Client: The target is orotate phosphoribosyltransferase from a Gammaproteobacteria bacterium: MLAQQVLEFGQFTLKSGRRSPYFFNLGAIDSGDGIRRLGSAYAERLRRLGYVFDVIAGPAYKGIPIAVSTSIDMAATGHPVGVAYNRKERKEHGEGGVLVGMPLAQRKVVIVDDVLTAGTAVLELARLVREAGGHLVAVLVALDRQEYIEGGTQTALETISGELSVPVESIAGLNDVVRCIKNDPKYHEILTELANYQHAHCRVIE

The starting nanobody is: EVQLVESGGGLVQAGGSLRLSCVASGITISNHFMAWYRQPPGNERDWVATIYKGFINYADSVKGRFTVSRDNAKNTLYLQMNSLEPEDTATYYCWDQRNFIWGQGTLVTVSS

Predicted complex (target, then binder):
Amino acid sequence: MLAQQVLEFGQFTLKSGRRSPYFFNLGAIDSGDGIRRLGSAYAERLRRLGYVFDVIAGPAYKGIPIAVSTSIDMAATGHPVGVAYNRKERKEHGEGGVLVGMPLAQRKVVIVDDVLTAGTAVLELARLVREAGGHLVAVLVALDRQEYIEGGTQTALETISGELSVPVESIAGLNDVVRCIKNDPKYHEILTELANYQHAHCRVIE
Amino acid sequence: EVQLVESGGGLVQAGGSLRLSCVASGITISNHFMAWYRQPPGNERDWVATIYKGFINYADSVKGRFTVSRDNAKNTLYLQMNSLEPEDTATYYCWDQRNFIWGQGTLVTVSS
């Protein structure tokens, strides 16, 4: 399962300085088959969510393979959509724009990315989409950590959703990770630590 | 067929209250990103409020007077409008981001 490739357990320090018993790293997926499966997971999630859209956009750089692989899976399943992404730097000669791919004017756009921490890449791409005349419909990420930002009452996804005025969806949340591993004896010791982490830092799940 | 139908508009005196309903059919709107907008006579459509999962945001002009809620069993979004002012006169529209659709609108007139 892809989850075993991207989840690490132990003692980690997040950007916020908070200690975490797990780490999520999509960069660990480094094969064509892995990327294919990742795109299939995003495409399936979008299909189940049912958003109406024309284009999948991915912020540079990690969002680009996700956007491309997702669009390929959607085309193969009868739902072709456009692809777009940004350059981090403007081309030096002959070309002015930072957006690449399908023109976005008057098109409905979903942004895909791996993980939202500060959301800087997603926020940048969202701004570019709107400047190009596109309609941002939603953002889809791989994992919602479901934890409150330090000093606040909102999670990272909730904060970014408010800033963008669009929904921010995920393929999975931390509670789904816990549910996935809870019957695996390999993870017995970590489950208590994860439960404590959820209690200390995460939105209550009913 | 996916459809949003607003109701509950009408004529009300300043200081009064109204409750608008937006009934969805052909879809289930639980957990949808939804919004209320209004269009005053001769003006552009203005954002009023948004609801998404457990979070609700309001325009400054209606904060403290308007309340959004959602009844999943009735597949209905509500806008409770209190302490109405003549400036609240508008056609009120329901918006569903997921399906990218508007309702037909319901007219609210607030008299002096």
């Amino acid at each position: 399962m892809l989850a075993q490739q991207v989840l690490e357990f132990g003692q980690f320090t997040l950007k916020s300085g908070r200690r975490s018993p797990y780490f999520f790293n999509l960069g660990a997926i480094d094969s064509g088959d892995g990327i294919r499966r990742l795109g299939s997971a995003y495409a399936e999630r979008l299909r189940r969510l049912g958003y109406v859209f024309d284009v999948i956009a991915g912020p540079a750089y990690k969002g680009i393979p996700i956007a491309v692989s997702t669009s390929i899976d959607m085309a193969a399943t009868g739902h072709p959509v456009g692809v777009a992404y940004n350059r981090k730097e403007r081309k030096e000669h002959g070309e002015g724009g930072v957006l690449v791919g399908m023109p976005l004017a008057q098109r409905k756009v979903v942004i895909v990315d791996d993980v939202l921490t500060a959301g800087t890449a997603v926020l940048e791409l969202a701004r570019l989409v709107r400047e190009a005349g596109g309609h941002l419909v939603a953002v889809l990420v791989a994992l919602d950590r479901q934890e409150y930002i330090e000093g606040g009452t909102q999670t990272a996804l909730e904060t970014i959703s408010g800033e963008l005025s669009v929904p921010v969806e995920s393929i999975a949340g931390l509670n789904d990770v816990v549910r996935c591993i809870k019957n695996d004896p390999k993870y017995h010791e970590i489950l208590t630590e994860l439960a404590n982490y959820q209690h200390a830092h995460c939105r209550v799940i009913e | 067929e996916v459809q949003l139908v607003e109701s509950g508009g009408g004529l009300v005196q300043a200081g009064g209250s109204l409750r608008l309903s937006c009934v969805a059919s052909g879809i289930t709107i639980s957990n949808h990103f939804m919004a209320w907008y209004r269009q005053p006579p001769g003006n552009e459509r203005d954002w009023v409020a948004t609801i998404y999962k457990g979070f609700i945001n309001y325009a400054d002009s209606v904060k403290g007077r308007f309340t959004v809620s959602r009844d999943n069993a009735k597949n209905t979004l509500y806008l409770q409008m209190n302490s109405l002012e003549p400036e609240d006169t508008a056609t009120y529209y329901c918006w569903d981001q997921r399906n990218f659709i508007w309702g037909q609108g319901t007219l609210v007139t607030v008299s002096s």

Consultant: None of these binders has been made or tested, so every structure and binding effect is a prediction.

Client: Suppose someone swaps in F33L+F55L, numbering straight along the chain. Is that an upgrade for binding?

Consultant: No, a large predicted downgrade. The binder's Phe33, in CDR1, rests on target Ser165, Val166 and Pro167, while its Phe55, in CDR2, lies against target Glu158 and Arg203. Leucine keeps the hydrophobicity but lacks the flat ring, and this candidate has no reliable bound structure. Either substitution could be responsible.

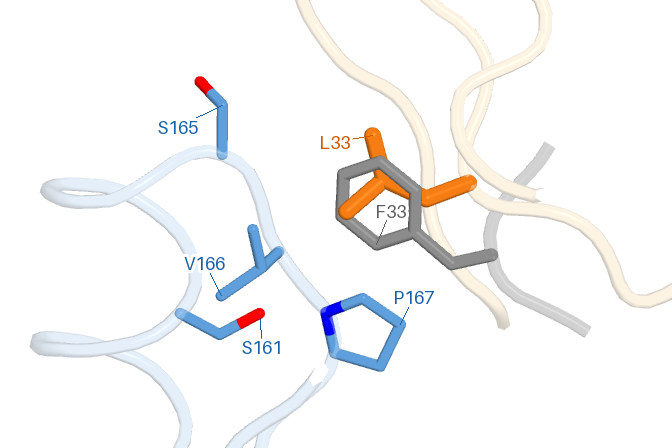
F33L beside target Ser165, Val166 and Pro167, with the old side chain gray, the new one orange and target residues blue. Dashes in these pictures mark polar contacts in a single prediction; the text follows the consensus of the predictions, so the two can differ.

Client: Does Y52W+F55E+F100E make the association less stable?

Consultant: Yes, it is predicted to be far less stable. The binder's Tyr52, in CDR2, touches target Ser161 and Pro167 and hydrogen-bonds to Glu169 and the Val168 backbone. Its Phe100, in CDR3, covers target Lys108, His135 and Val137. No convincing complex emerges after the substitutions. Trading two rings for acids, one near target Glu158, may be costly, but the effects cannot be separated.

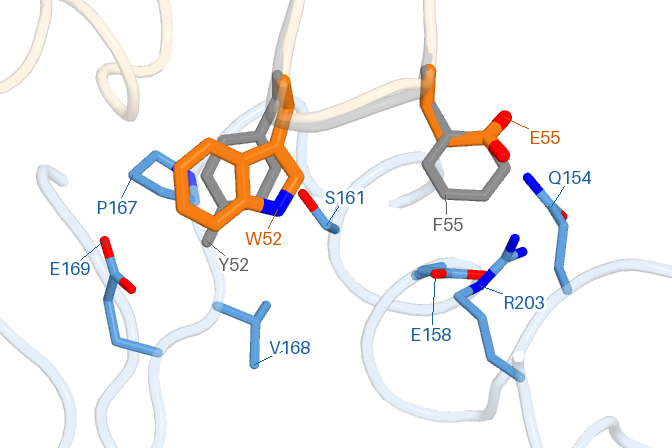
Y52W and F55E laid onto the earlier design's pose, near target Glu158, Pro167, Glu169 and Arg203.

Client: Does F100W alone do anything to binding?

Consultant: Yes, it sharply weakens predicted binding. Tryptophan is aromatic too, yet the model cannot place this candidate with confidence. The larger ring may fit poorly against target Lys108, His135 and Val137 in this version of the binder, though no trustworthy contacts are available to show that.

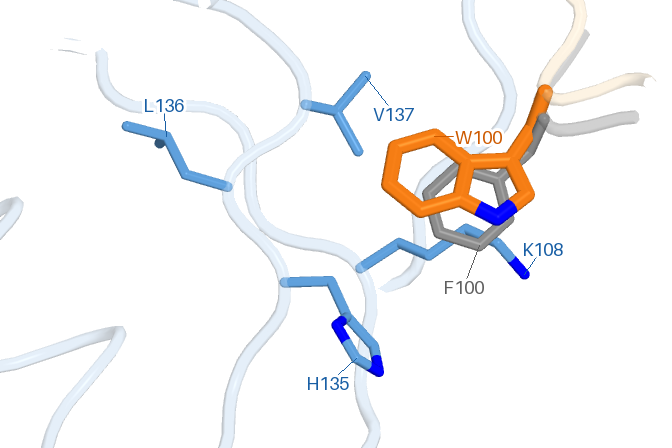
F100W with target Lys108, His135 and Val137.

Client: How does binding shift, if at all, with R98V?

Consultant: Predicted binding stays about level. The binder's Arg98, in CDR3, forms a salt bridge with target Glu169, hydrogen-bonds to the Leu49 backbone and leans on Leu49, Gly50 and Tyr51. Valine keeps only the Gly50 and Tyr51 contacts and a backbone-to-backbone hydrogen bond with target Val52. That suggests the main chain and the base of the side chain do much of the work. The starting sequence remains the working design.

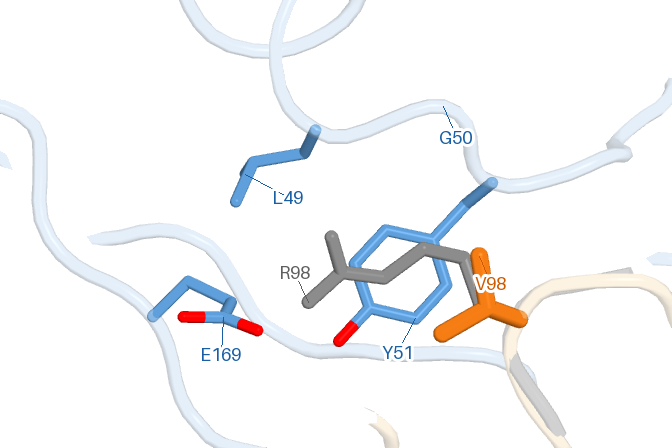
R98V with target Leu49, Gly50, Tyr51 and Glu169.

Client: Is F33L+Y52R bad news for binding?

Consultant: Yes, very bad news in the prediction. Both original rings lie against target Pro167, and without them no dependable binding mode appears. Arginine could in principle pair with target Glu169, but nothing here shows it doing so. F33L has now featured in two steep declines, though never alone.

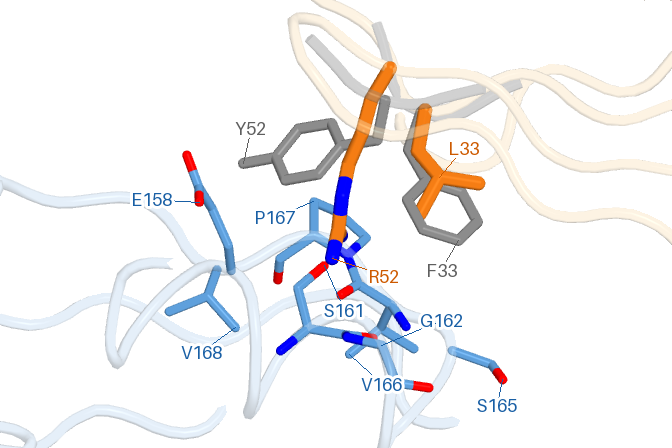
Y52R and F33L superimposed on the earlier design's pose, near target Ser161, Val166 and Pro167.

Client: Would Y52F be an upgrade?

Consultant: No, the prediction is more of a wash. Removing the hydroxyl loses the hydrogen bonds to target Val168 and Glu169, and the Ser161 contact goes too. The ring still sits on Pro167, Val168 and Glu169, so aromatic packing probably matters more here than those bonds. The working design keeps tyrosine.

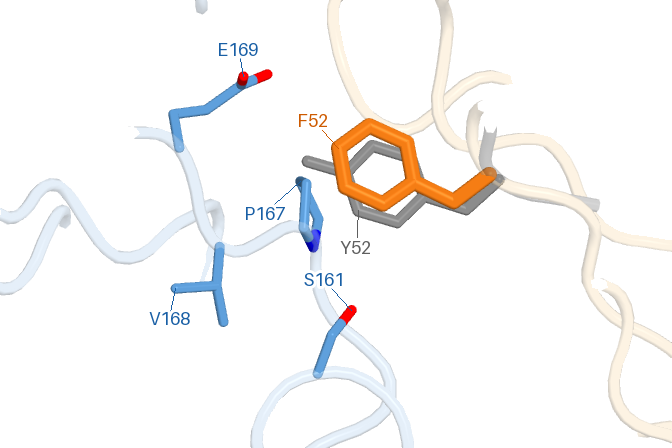
Y52F with target Ser161, Pro167, Val168 and Glu169.

Client: Does F55P destabilize the association?

Consultant: No, the modelled association becomes more stable, and this is now the working design. Phenylalanine touches target Glu158 and Arg203, whereas proline touches Gln154 and Glu158. The binder's Tyr52 gains packing on Glu169 but loses Ser161 and its bond to Val168, and the salt bridge from binder Arg98 disappears. Those contacts do not obviously explain a gain. Proline may steady the loop, or this polar patch may have little use for a large ring.

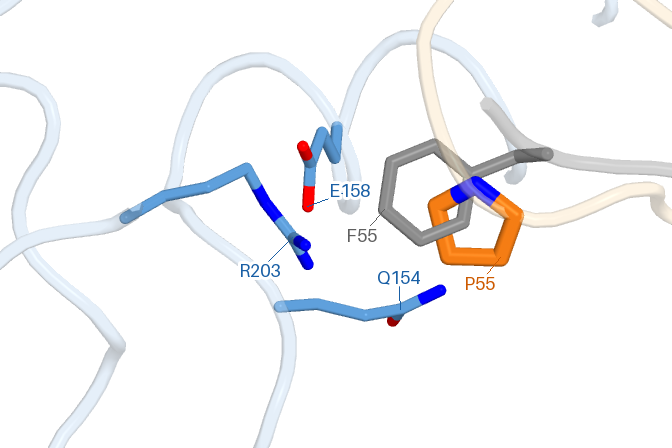
F55P with target Gln154, Glu158 and Arg203.

Client: Does F33L+Y52G+F100R have any effect on binding?

Consultant: Yes, it greatly weakens the computed binding. Three binder rings go at once: the two around target Pro167 and the one over Lys108, His135 and Val137. Glycine has no side chain to pack, and arginine would bring positive charge near Lys108. These are plausible costs, but with no credible complex I cannot apportion them.

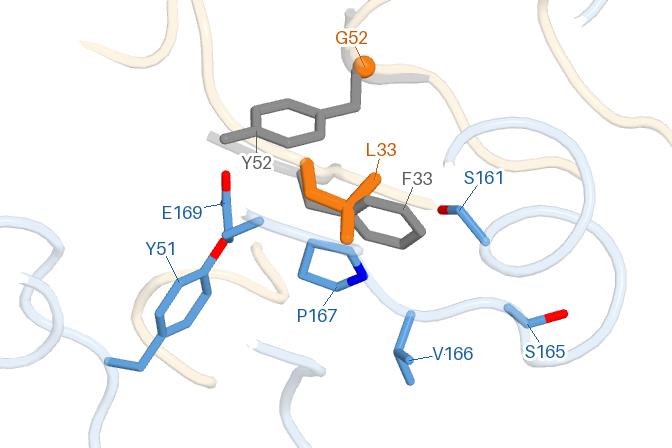
F33L and Y52G overlaid on the earlier design's pose, near target Ser165, Val166, Pro167 and Glu169.

Client: Which way, if any, does binding move with P55V+N57T+R98Y?

Consultant: It moves steeply downward in the prediction. In the working design, Pro55 meets target Gln154 and Glu158, Asn57 in CDR2 only grazes target Gln154 and Gly162, and Arg98 runs along target Leu49 through Val52. The candidate's placement is too uncertain to read. Tyrosine may be awkward where valine is tolerated, but the CDR2 substitutions could equally be at fault.

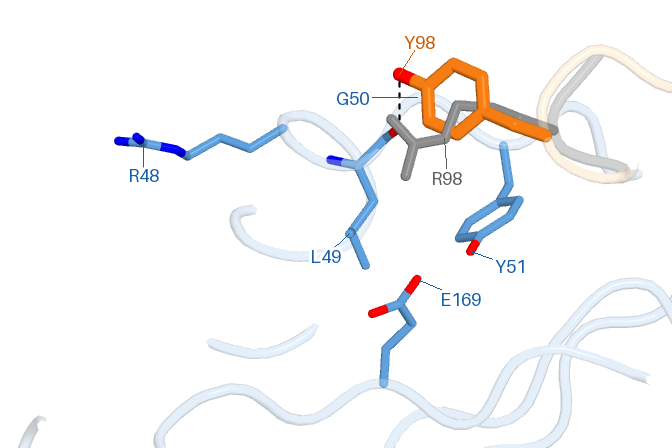
R98Y with target Leu49, Gly50, Tyr51 and Glu169.

Client: Is Y52W by itself bad news?

Consultant: No, it is predicted to be neither good nor bad. Tryptophan gives up tyrosine's hydrogen bond to target Glu169 but spreads beyond Pro167 and Glu169 to Ser161 and Val168. Elsewhere in the binder, Arg98 regains its salt bridge to Glu169, Lys53 in CDR2 loses its own, and Pro55 leaves target Glu158. The exchanges seem to cancel, and the substitution is not kept.

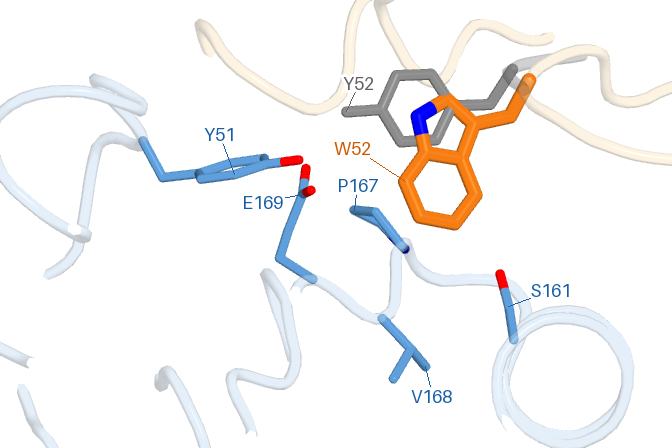
Y52W with target Ser161, Pro167, Val168 and Glu169.

Client: Suppose the swap is Y52W+P55L. Is that an upgrade?

Consultant: No, predicted binding is much the same. Tryptophan lies on target Pro167 and Glu169 without tyrosine's hydrogen bond, and leucine keeps proline's contact with target Glu158 but not Gln154. Binder Arg98 again pairs with Glu169. Proline itself therefore seems dispensable at binder position 55. The working design is unchanged.

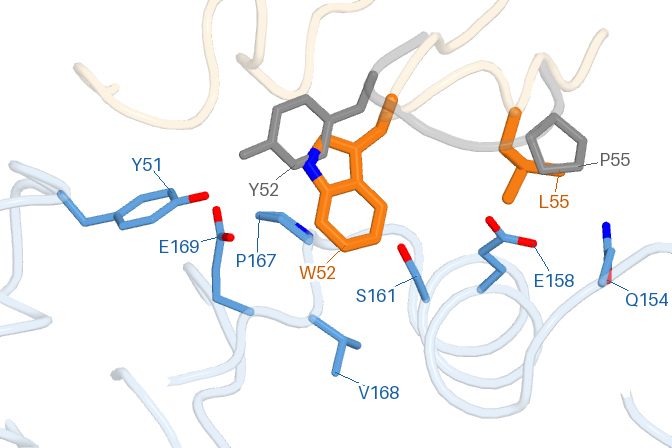
Y52W and P55L with target Gln154, Glu158, Pro167 and Glu169.

Client: Does F33I make the complex less stable?

Consultant: Yes, far less stable by the prediction. Phenylalanine lies across target Ser165, Val166 and Pro167, and with isoleucine no reliable arrangement is found. This substitution stands alone, so it points directly at binder position 33. Aromatic rings stack well against proline, which a branched aliphatic chain probably cannot reproduce. That also fits every candidate carrying F33L.

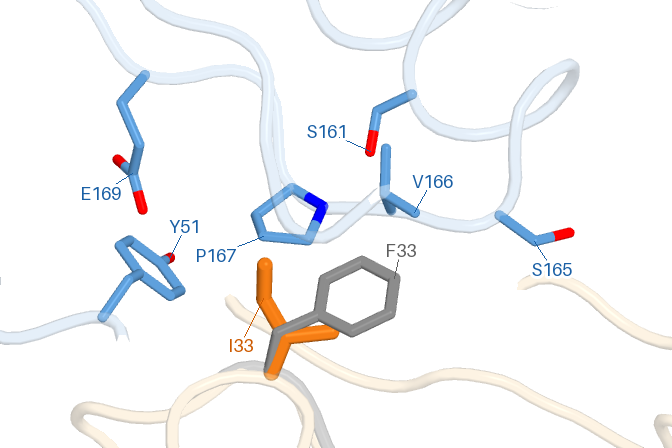
F33I placed on the earlier design's pose, near target Ser165, Val166 and Pro167.

Client: Does Y52W+K53R+F100W do anything to binding?

Consultant: Yes, it strengthens predicted binding, and all three substitutions enter the working design. The binder's Trp52 covers target Ser161, Pro167 and Val168, dropping tyrosine's contacts with Glu169. Arg53 keeps lysine's salt bridge to Glu169, and Arg98 joins it, while Pro55 loses target Glu158. Trp100 touches the same Lys108, His135 and Val137 as phenylalanine does.

Two arginines around one glutamate may help, but no substitution can take sole credit. F100W fares very badly in the starting sequence, so its effect appears to depend on the rest of the binder.

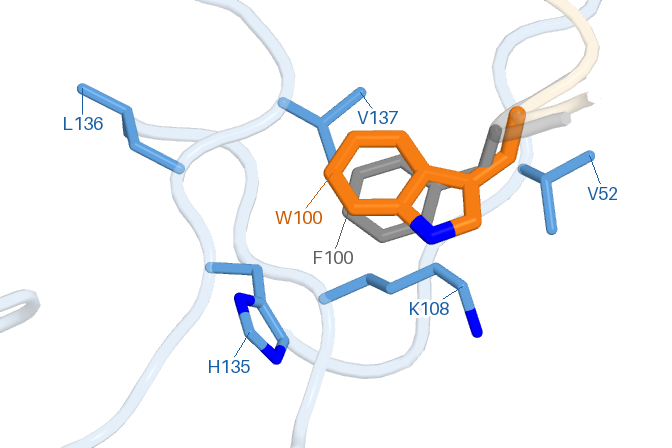
F100W with target Val52, Lys108, His135 and Val137.

Client: How does binding shift with R53K+R98E?

Consultant: The predicted shift is strongly downward, with no convincing bound structure. Both binder arginines pair with target Glu169 in the working design. Lysine at 53 makes that bridge in earlier designs, so I suspect the glutamate at 98, which could repel Glu169. Losing a positive charge, as with valine, is milder than reversing it, although this pair does not isolate the cause.

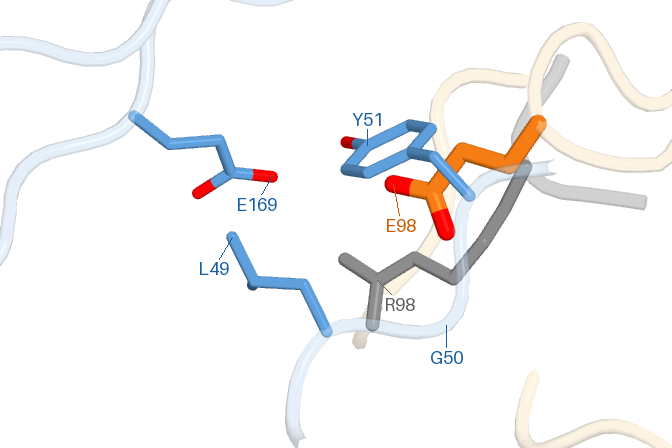
R98E laid over the earlier design's pose, near target Leu49, Gly50, Tyr51 and Glu169.

Client: Is P55L+N99R bad news for the binder?

Consultant: No, it is predicted to be good news, and the pair joins the working design. Leucine touches target Glu158 where proline touches Gln154. In CDR3, Asn99 merely brushes target Val52, and arginine just skims Gly50 and Val52. Binder Trp52 also trades packing on Ser161 and Val168 for Glu169. These small changes leave the gain largely unexplained. P55L brings no benefit alongside Y52W earlier, so Arg99 or the altered surroundings may matter.

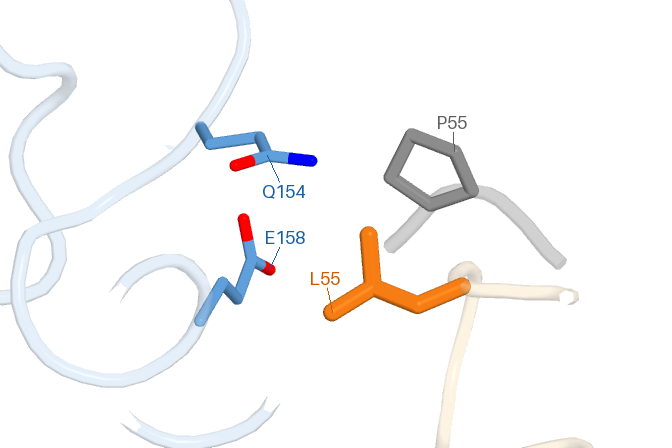
P55L with target Gln154 and Glu158.

Client: Would swapping in Q97H be an upgrade?

Consultant: No, a large predicted downgrade, so glutamine stays. The binder's Gln97, in CDR3, hydrogen-bonds to the backbone of target Leu136 and Val137 and rests on Pro167. Histidine keeps all of that and adds packing on Val137, so the contacts do not account for the drop. A rigid ring may meet those backbone groups with poorer geometry than a flexible amide.

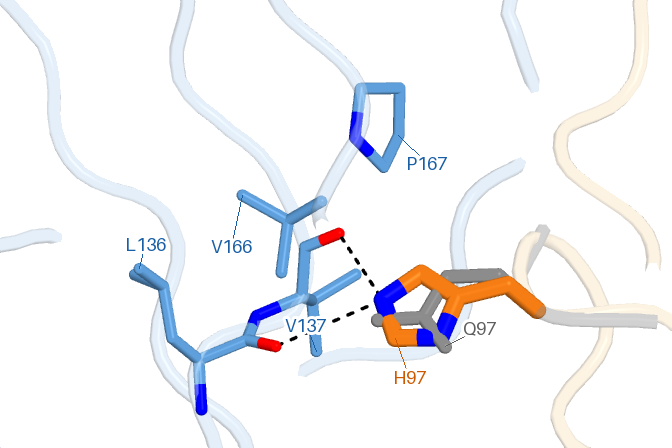
Q97H with target Leu136, Val137 and Pro167.

Client: Which design comes out best overall?

Consultant: The one carrying Y52W+K53R+F55L+N99R+F100W relative to the start. It has a confidently modelled interface and is predicted to bind far better than the starting nanobody.

Its sequence is: EVQLVESGGGLVQAGGSLRLSCVASGITISNHFMAWYRQPPGNERDWVATIWRGLINYADSVKGRFTVSRDNAKNTLYLQMNSLEPEDTATYYCWDQRRWIWGQGTLVTVSS

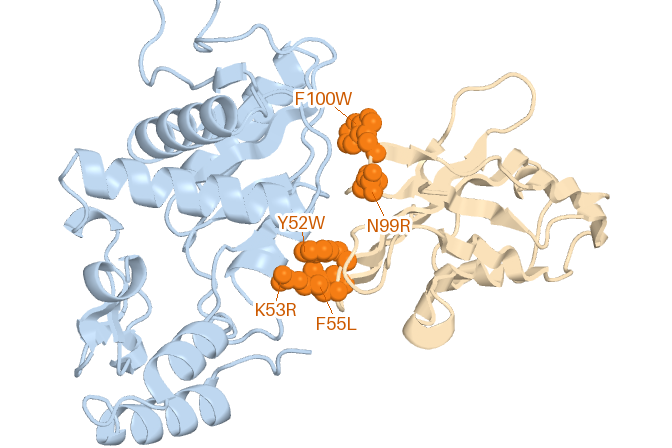
The whole final complex, with the target pale blue, the binder pale orange and the side chains that differ from the start as orange spheres.

Client: What does this target want from a binder?

Consultant: The predictions favor aromatic rings around target Pro167: phenylalanine at binder position 33, and tyrosine, phenylalanine or tryptophan at 52. They favor glutamine at 97 to hydrogen-bond with the backbone of target Leu136 and Val137. Position 100 seems to suit a ring over target Lys108, His135 and Val137, with tryptophan acceptable only in some sequences.

Near target Glu169, the best design has arginines at binder positions 53 and 98, although valine at 98 preserves the backbone bond to target Val52 at little apparent cost. Position 55 accepts proline or leucine near target Glu158, and the value of binder Arg99 remains uncertain.

The clearest things to avoid are an aliphatic residue at binder position 33 and histidine at 97. Acids at 55, 98 or 100, and stripping the ring from 52 or 100, also look unfavorable, though that evidence comes only from combined substitutions.